# Side-chain requirements of a minibinder for a Pseudomonas CDI immunity protein

The surface that the binder covers is a largely aromatic patch of tryptophan and phenylalanine, carried on helices and bordered by loops that offer an aspartate and exposed backbone groups. It belongs to a CDI immunity protein domain-containing protein from Pseudomonas, and its partner is a helical minibinder of 91 residues. All structures and binding effects described here are computed, not measured.

Target sequence: MKWGKLPGDDRDLLFWVLWFAIQCYSDVSLEKLLKRFFTHGSGLLGDPGWEFEFLRNEVGYESYDFSADVDFSGIEPAHMNYSAEIVREALKDSLLALADKEPTKADEVAGLIIKYGL

Starting binder: SKRPRISVSVLFTIVRRVALKRGDKPIDREEAFAQVREAQADSGISLADIEAYVDIAVEVLDKERGKLTDPAVRRHAFVQLVLRVRAFQRQ

The predicted pose of the binder on its target:
Amino acid sequence: MKWGKLPGDDRDLLFWVLWFAIQCYSDVSLEKLLKRFFTHGSGLLGDPGWEFEFLRNEVGYESYDFSADVDFSGIEPAHMNYSAEIVREALKDSLLALADKEPTKADEVAGLIIKYGL
Amino acid sequence: SKRPRISVSVLFTIVRRVALKRGDKPIDREEAFAQVREAQADSGISLADIEAYVDIAVEVLDKERGKLTDPAVRRHAFVQLVLRVRAFQRQ
């Protein structure tokens, strides 16, 4: 995932939110941030109005709700549900992109990828 | 130990509104500062930091003056503002 470059498909909202959560706010503990992606019913909300929540339905199916304020993102629909597989692949890509941009985080990113099975 | 954080969405919204009043002319920095200071009166952010945030936003948005009604230009400008604000906050 490259900063400021969206796929141009239904994953645009996913990458917009991940960009803020991972790329722009990584100075908060990355491990604490990743726990939010892997704890059921957990999530995160930030400026400018982006949000995700990790969900599990009645039969144990895992997914994520993502949203962002269209006034800043320019992305419609402003709300999407993504499978855990799609989110976790994008999460790995975002972490690797962070390690490329900030080499001092490379060891931490590698350890988190292993820890969470990404 | 950390700087109080400004709402980047509030900063962008105010300075863009001031910029739109000016059309193709340079952004009125003093008006932008006054409005951001008023919006952040209870924030705990120092006046020096508010001034720095306003200076950043004016610099970013003034580059695109006359174009800020175009959604792609607005999104790009907002992305640049976020990057600049975060760089300032890491100092």

Initially, binder residues 7 to 9 hydrogen-bond to target Asp47, binder Phe12 in helix 1 meets target Phe72, and helix 4 lies across target Trp16, Trp19 and Phe20. Each design is made from, and compared with, the best so far, called the reference. Its mutations are carried forward only if it becomes the new reference.

## 1. R5V, F12R and L83F

The design carrying R5V, F12R and L83F scores below the starting binder. Originally, binder Phe12 rests against target Phe72, while binder Arg5 and Leu83 only graze the target. The variant cannot be placed reliably. A charge at an aromatic contact is a plausible cause, although the mutations are not separated.

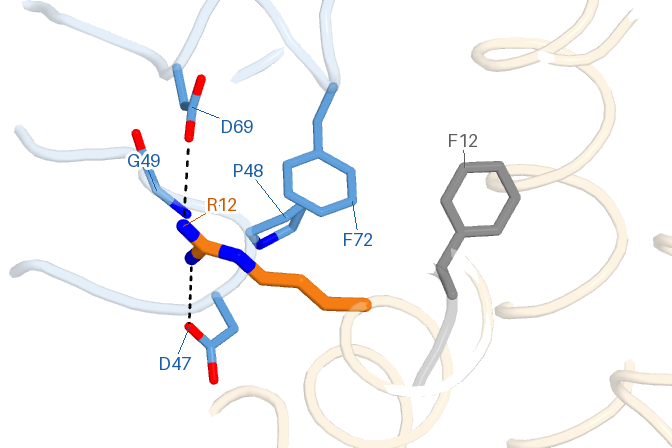
F12R near target Asp47, Pro48 and Phe72, with the old side chain gray, the new one orange and target residues blue. These views use one predicted model apiece and draw its polar contacts as dashes; a bond that most other predictions lack is treated as absent in the text.

## 2. V8W, S9G and L47D

Together, V8W, S9G and L47D increase predicted affinity, and this design becomes the reference. In helix 1, Trp8 keeps valine's backbone hydrogen bond to target Asp47 and adds packing against target Phe20, Cys24 and Tyr25. Gly9 also keeps its backbone bond but gives up serine's other contacts, while the binder's own residue 47 makes no lasting contact.

In helix 4, Arg86 gains bonds to target Gln23 and Glu102, and Val82 leaves target Phe20. The indole's broad nonpolar surface may explain the gain, but it is not tested alone.

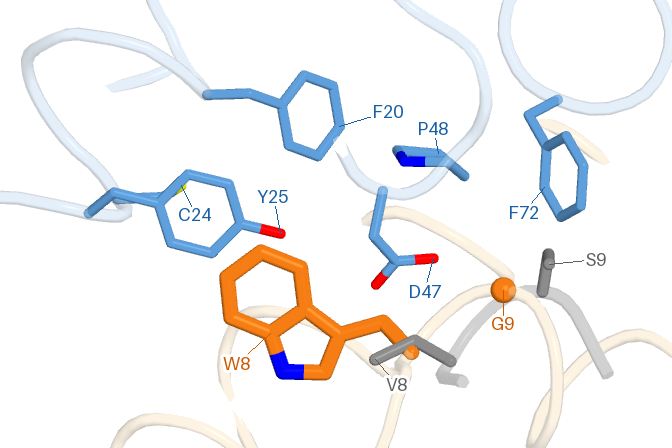
V8W and S9G with target Phe20, Cys24, Tyr25 and Asp47.

## 3. W8A, K63F and L68F

The predicted effect of W8A, K63F and L68F is strongly negative. Alanine removes the ring that covers target Phe20, Cys24 and Tyr25, and no dependable binding mode emerges. Since binder Lys63 and Leu68 have no stable target contacts, the missing indole is the likeliest cause.

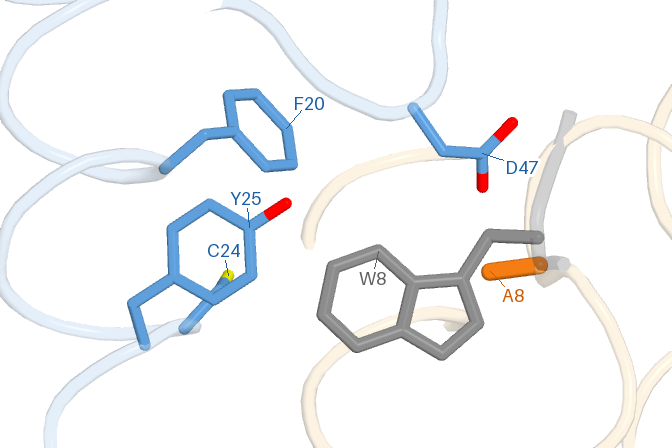
W8A beside target Phe20, Cys24, Tyr25 and Asp47.

## 4. L83Y

L83Y alone is inferior by the score. In the reference, this helix 4 leucine lies against target Trp19; tyrosine preserves the contact and adds a hydrogen bond. Nearby, however, binder Arg86 exchanges its interactions with target Cys24 and Glu102 for new ones with Gln23 and Asp27. The added bond apparently does not repay the cost of accommodating a larger ring.

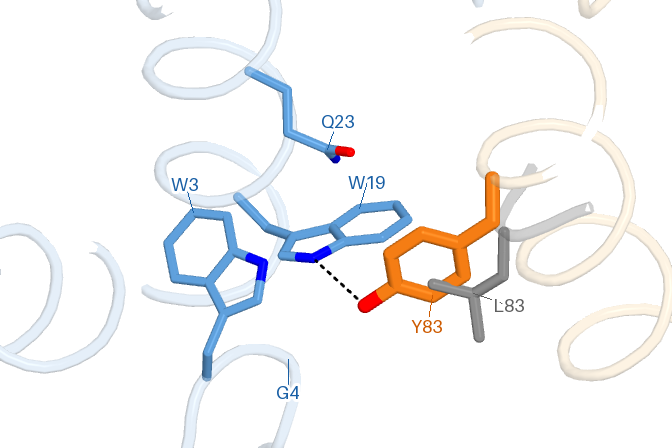
L83Y among target Trp3, Gly4, Trp19 and Gln23.

## 5. R74D, R86M and R90N

With R74D, R86M and R90N, the design is predicted to bind far worse. All three helix 4 arginines engage the target: Arg74 at Asp71, Arg86 at Trp3, Gln23, Cys24, Ser26 and Glu102, and Arg90 at Glu102. The variant's position is uncertain, but an aspartate beside target Asp71 could be repelled, and neither salt bridge to Glu102 remains possible.

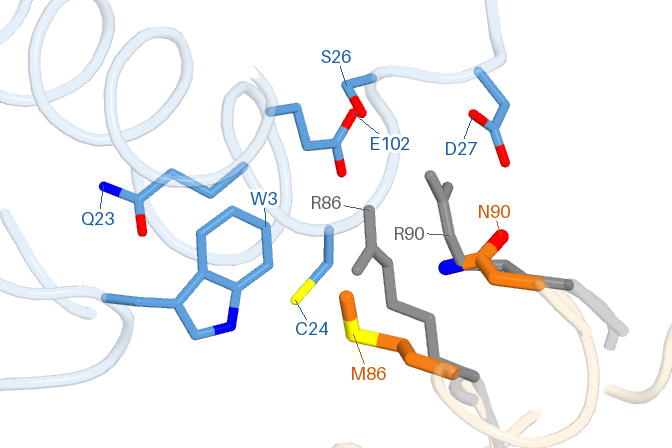
R86M and R90N near target Gln23, Cys24 and Glu102, with the variant superposed on the earlier pose.

## 6. R5Q, G9Y and R86A

Predicted affinity decreases sharply with R5Q, G9Y and R86A. Binder Arg5 only brushes target Asp27, but Gly9 bonds through its backbone to target Asp47, where tyrosine may not fit. Alanine also cannot reproduce the polar network of binder Arg86. Without a trustworthy model of the complex, these explanations remain open.

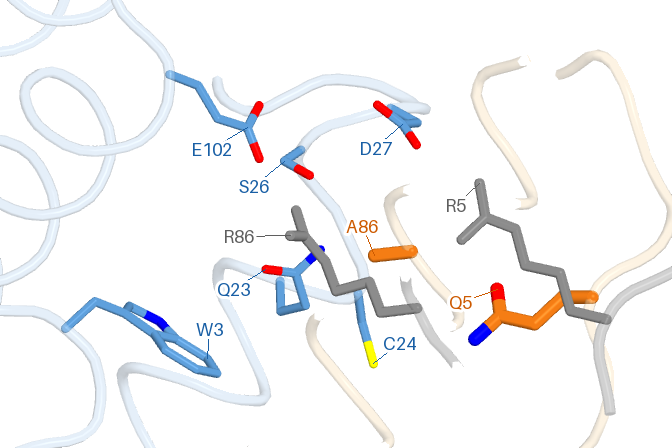
R86A and R5Q with target Gln23, Cys24, Asp27 and Glu102.

## 7. F12Y, T13K and R90E

The combination of F12Y, T13K and R90E scores far below the reference. Before mutation, binder Phe12 packs against target Phe72, which binder Thr13 scarcely reaches, and binder Arg90 pairs with target Glu102. Afterwards, no convincing arrangement is found. Added polarity beside the target's ring, the charge reversal, or both could be responsible.

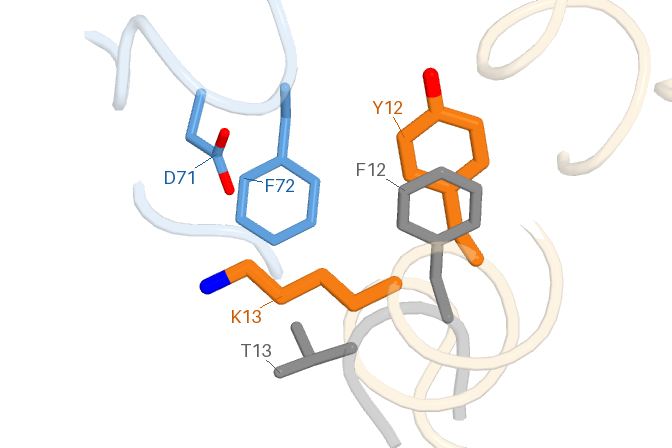
F12Y and T13K beside target Asp71 and Phe72.

## 8. W8A, G9S and L83E

W8A, G9S and L83E have a negative predicted effect. The binder shifts, its Ala8 retains none of tryptophan's contacts, and its Ser9 touches target Asp47 without the backbone bond. Binder Glu83 trades leucine's packing on target Trp19 for a hydrogen bond to Trp3 and a salt bridge to Lys101, while binder Arg86 loses its hold on target Gln23 and Cys24. The new polar contacts seem a poor substitute for nonpolar coverage.

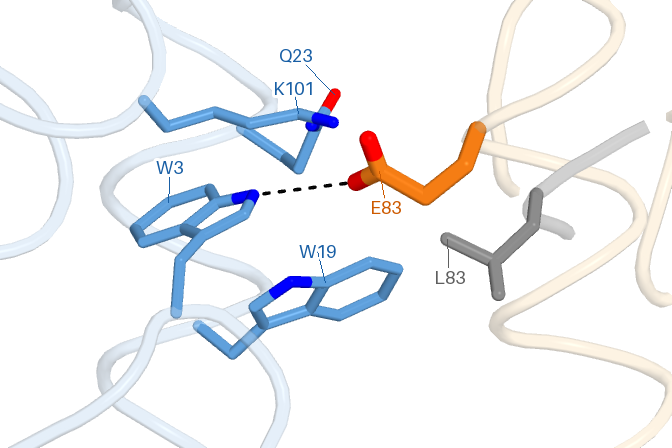
L83E with target Trp3, Trp19, Gln23 and Lys101.

## 9. R75W, R86W and R90N

Introducing R75W, R86W and R90N gives a design far inferior by the score. In the reference, binder Arg75 lies along target Trp16 and hydrogen-bonds to the backbone of target Ser73, a dual role that rigid tryptophan may not manage. The other mutations remove both partners of target Glu102, and the complex is too uncertain to apportion the loss.

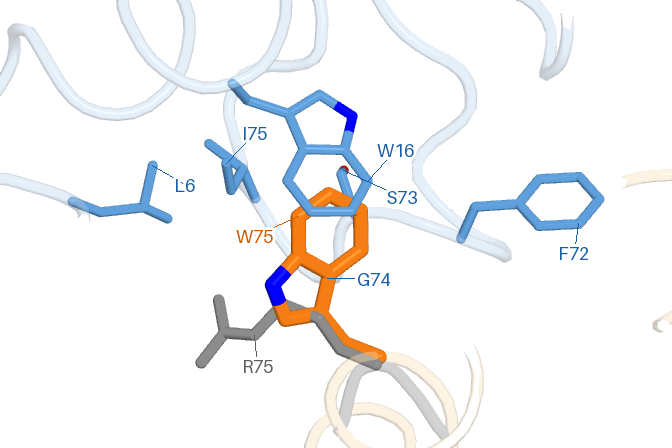
R75W near target Leu6, Trp16 and Ser73, with the variant overlaid on the earlier pose.

## 10. F12M

The single mutation F12M greatly decreases predicted affinity. It replaces the helix 1 ring that meets target Phe72, and the binder no longer adopts a well-defined position. Because methionine is also hydrophobic, the site appears to need the flat, rigid shape of phenylalanine.

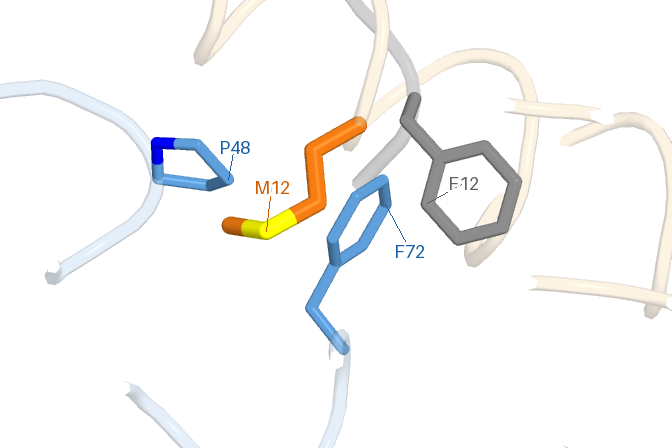
F12M beside target Pro48 and Phe72.

## 11. D62N

D62N scores above the reference and is carried forward. Neither aspartate nor asparagine at this helix 3 position makes a persistent target contact, and binder Arg86 loses its salt bridge to target Glu102. The contacts do not explain the improvement.

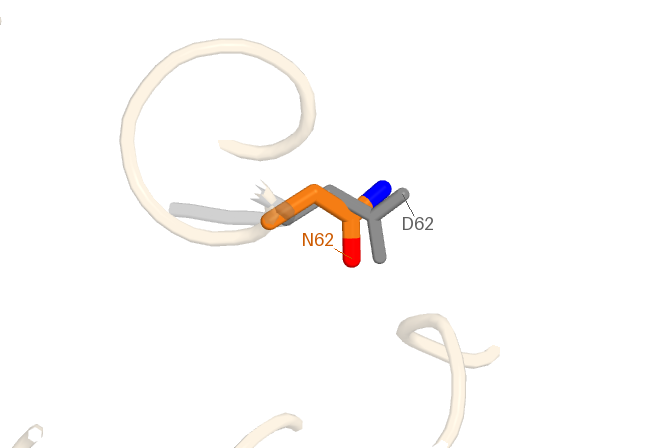
D62N, with no target residue near enough to be drawn.

## 12. T13W, R86T and R90W

For T13W, R86T and R90W, the predicted effect is large and negative. In the reference, binder Thr13 skims target Phe72, Arg86 rests on target Cys24, and Arg90 pairs with target Glu102. Bulky rings at the interface margins, or a β-branched threonine within helix 4, might be disruptive, but no reliable geometry is available to decide.

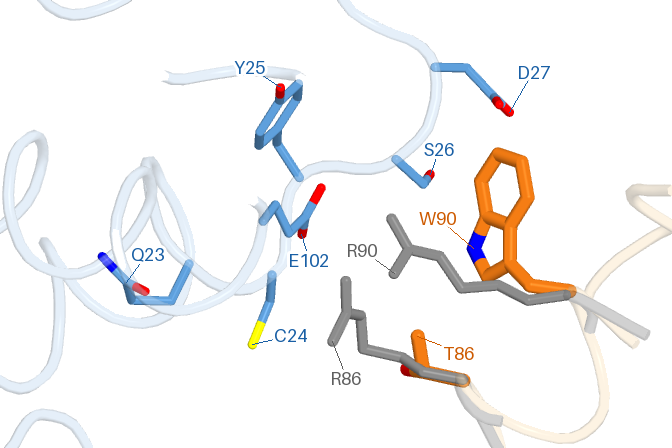
R86T and R90W near target Cys24, Tyr25 and Glu102, with the variant placed on the earlier pose.

## 13. K67R, T69D and R86M

The design with K67R, T69D and R86M is predicted to bind better and becomes the reference. Binder loop residues 67 and 69 have no steady target partners before or after. Met86 preserves arginine's packing on target Cys24, while binder Arg90 loses its bridge to target Glu102.

The source of the gain is unclear, but position 86 evidently needs no charge here. The loss in design 5, which also contains R86M, may therefore reflect its other mutations or its earlier background.

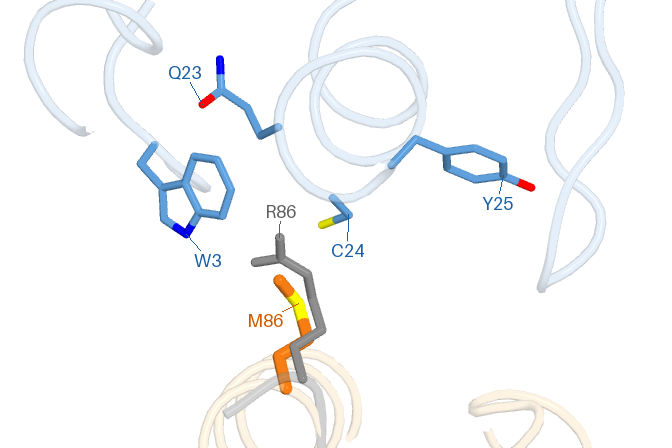
R86M with target Trp3, Gln23, Cys24 and Tyr25.

## 14. F78V, A87E and R90E

F78V, A87E and R90E are jointly superior by the score, and all are kept. In helix 4, Val78 retains contact with target Trp16 and Phe72 but, unlike phenylalanine, does not reach Phe20 or Pro48. Neither new glutamate engages the target consistently.

Elsewhere, binder Pro71 now meets target Gly74, and binder Arg74 and Arg75 gain hydrogen bonds to the backbone of target Val70 and Gly74, respectively. A smaller residue 78 may let this end of the helix settle closer, although the glutamates could also contribute.

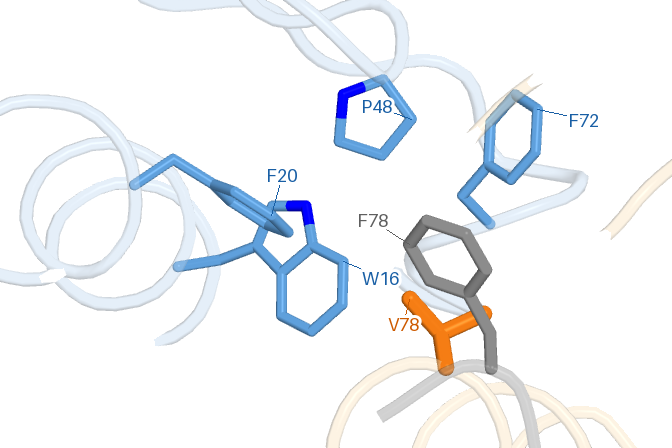
F78V among target Trp16, Phe20, Pro48 and Phe72.

## 15. R5N

On its own, R5N scores far below the reference. This loop residue makes only glancing contact, with target Tyr25 before and Ser26 after. Yet the binder moves: its Arg3 engages target Gln23 and Tyr25, while its Ser7, Trp8 and Gly9 all lose their hydrogen bonds to target Asp47. That loss probably accounts for the result, though how Arg5 maintains the original placement is not evident.

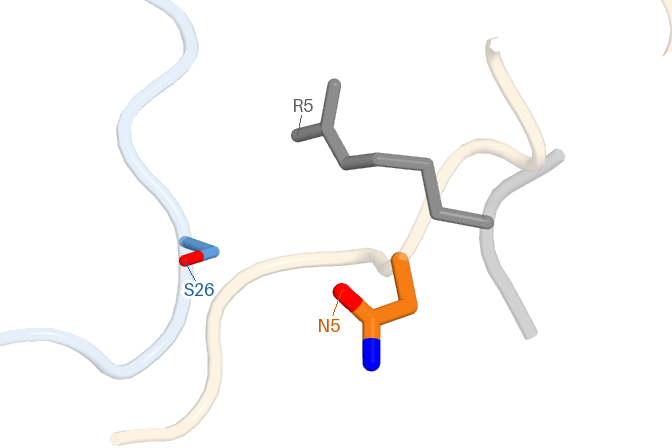
R5N beside target Ser26, with the old binder superposed on the new pose.

## 16. K2L, R5Q and F12P

Combining K2L, R5Q and F12P yields a design predicted to bind much worse. Binder Leu2 and Gln5 hardly reach target Asp27, and Pro12 contacts target Pro48 as well as Phe72. The binder shifts, gaining a salt bridge from its Arg16 to target Asp69 but losing the bonds from Ser7 and Gly9 to target Asp47. Proline may distort helix 1, although replacing Arg5 is enough for a similar loss in design 15.

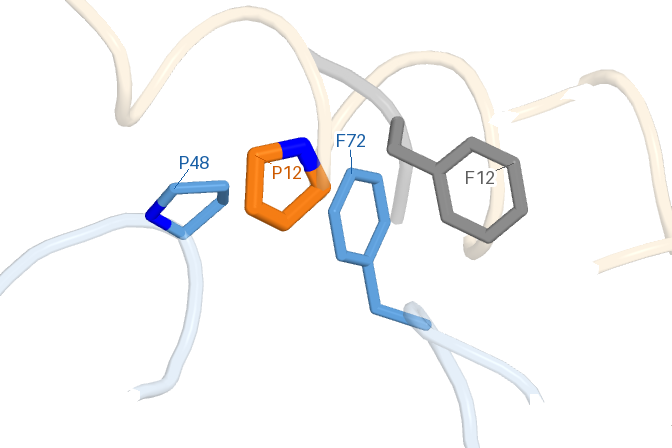
F12P near target Pro48 and Phe72, with the old binder overlaid on the new pose.

## The final design and the preferences of the target

Design 14 is the best overall, scoring far above the start with a confidently predicted interface. It carries V8W, S9G, L47D, D62N, K67R, T69D, F78V, R86M, A87E and R90E.

Final binder: SKRPRISWGVLFTIVRRVALKRGDKPIDREEAFAQVREAQADSGISDADIEAYVDIAVEVLNKERGRLDDPAVRRHAVVQLVLRVMEFQEQ

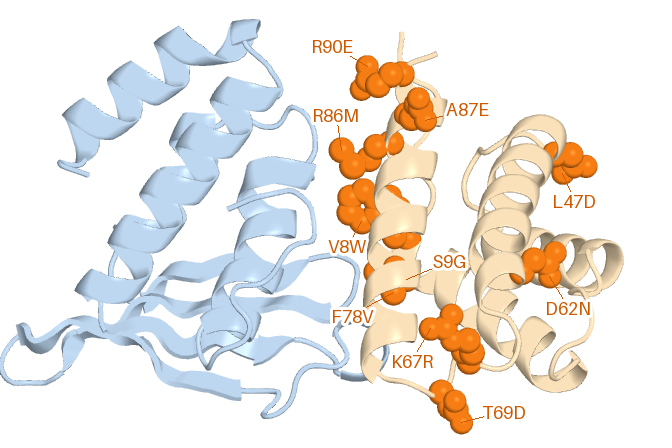
The final complex, with the target pale blue, the binder pale orange and side chains that differ from the start as orange spheres.

Around helix 1, the predictions favor hydrogen bonds from binder Ser7 and the backbone of residues 8 and 9 to target Asp47. They also favor a large aromatic residue at 8 against target Phe20 and Cys24, a small residue at 9, and phenylalanine at 12 against target Phe72. Binder Arg5 is best retained despite its slight contact.

On helix 4, they favor arginines at 74 and 75 that bond to the target backbone between Val70 and Gly74. Moderately sized nonpolar side chains at 78, 79, 82 and 83 cover target Trp16, Trp19 and Phe20, and methionine suffices at 86 against target Cys24. Salt bridges to target Glu102 appear dispensable.

Single mutations argue against methionine at binder position 12, asparagine at 5 and tyrosine at 83. Combined mutations argue less directly against truncating Trp8, adding bulk at 9, placing a charge at 12 or 83, and replacing Arg74 or Arg75. Overall, the predictions favor keeping the aromatic patch covered and target Asp47 bonded over adding polar contacts at the rim.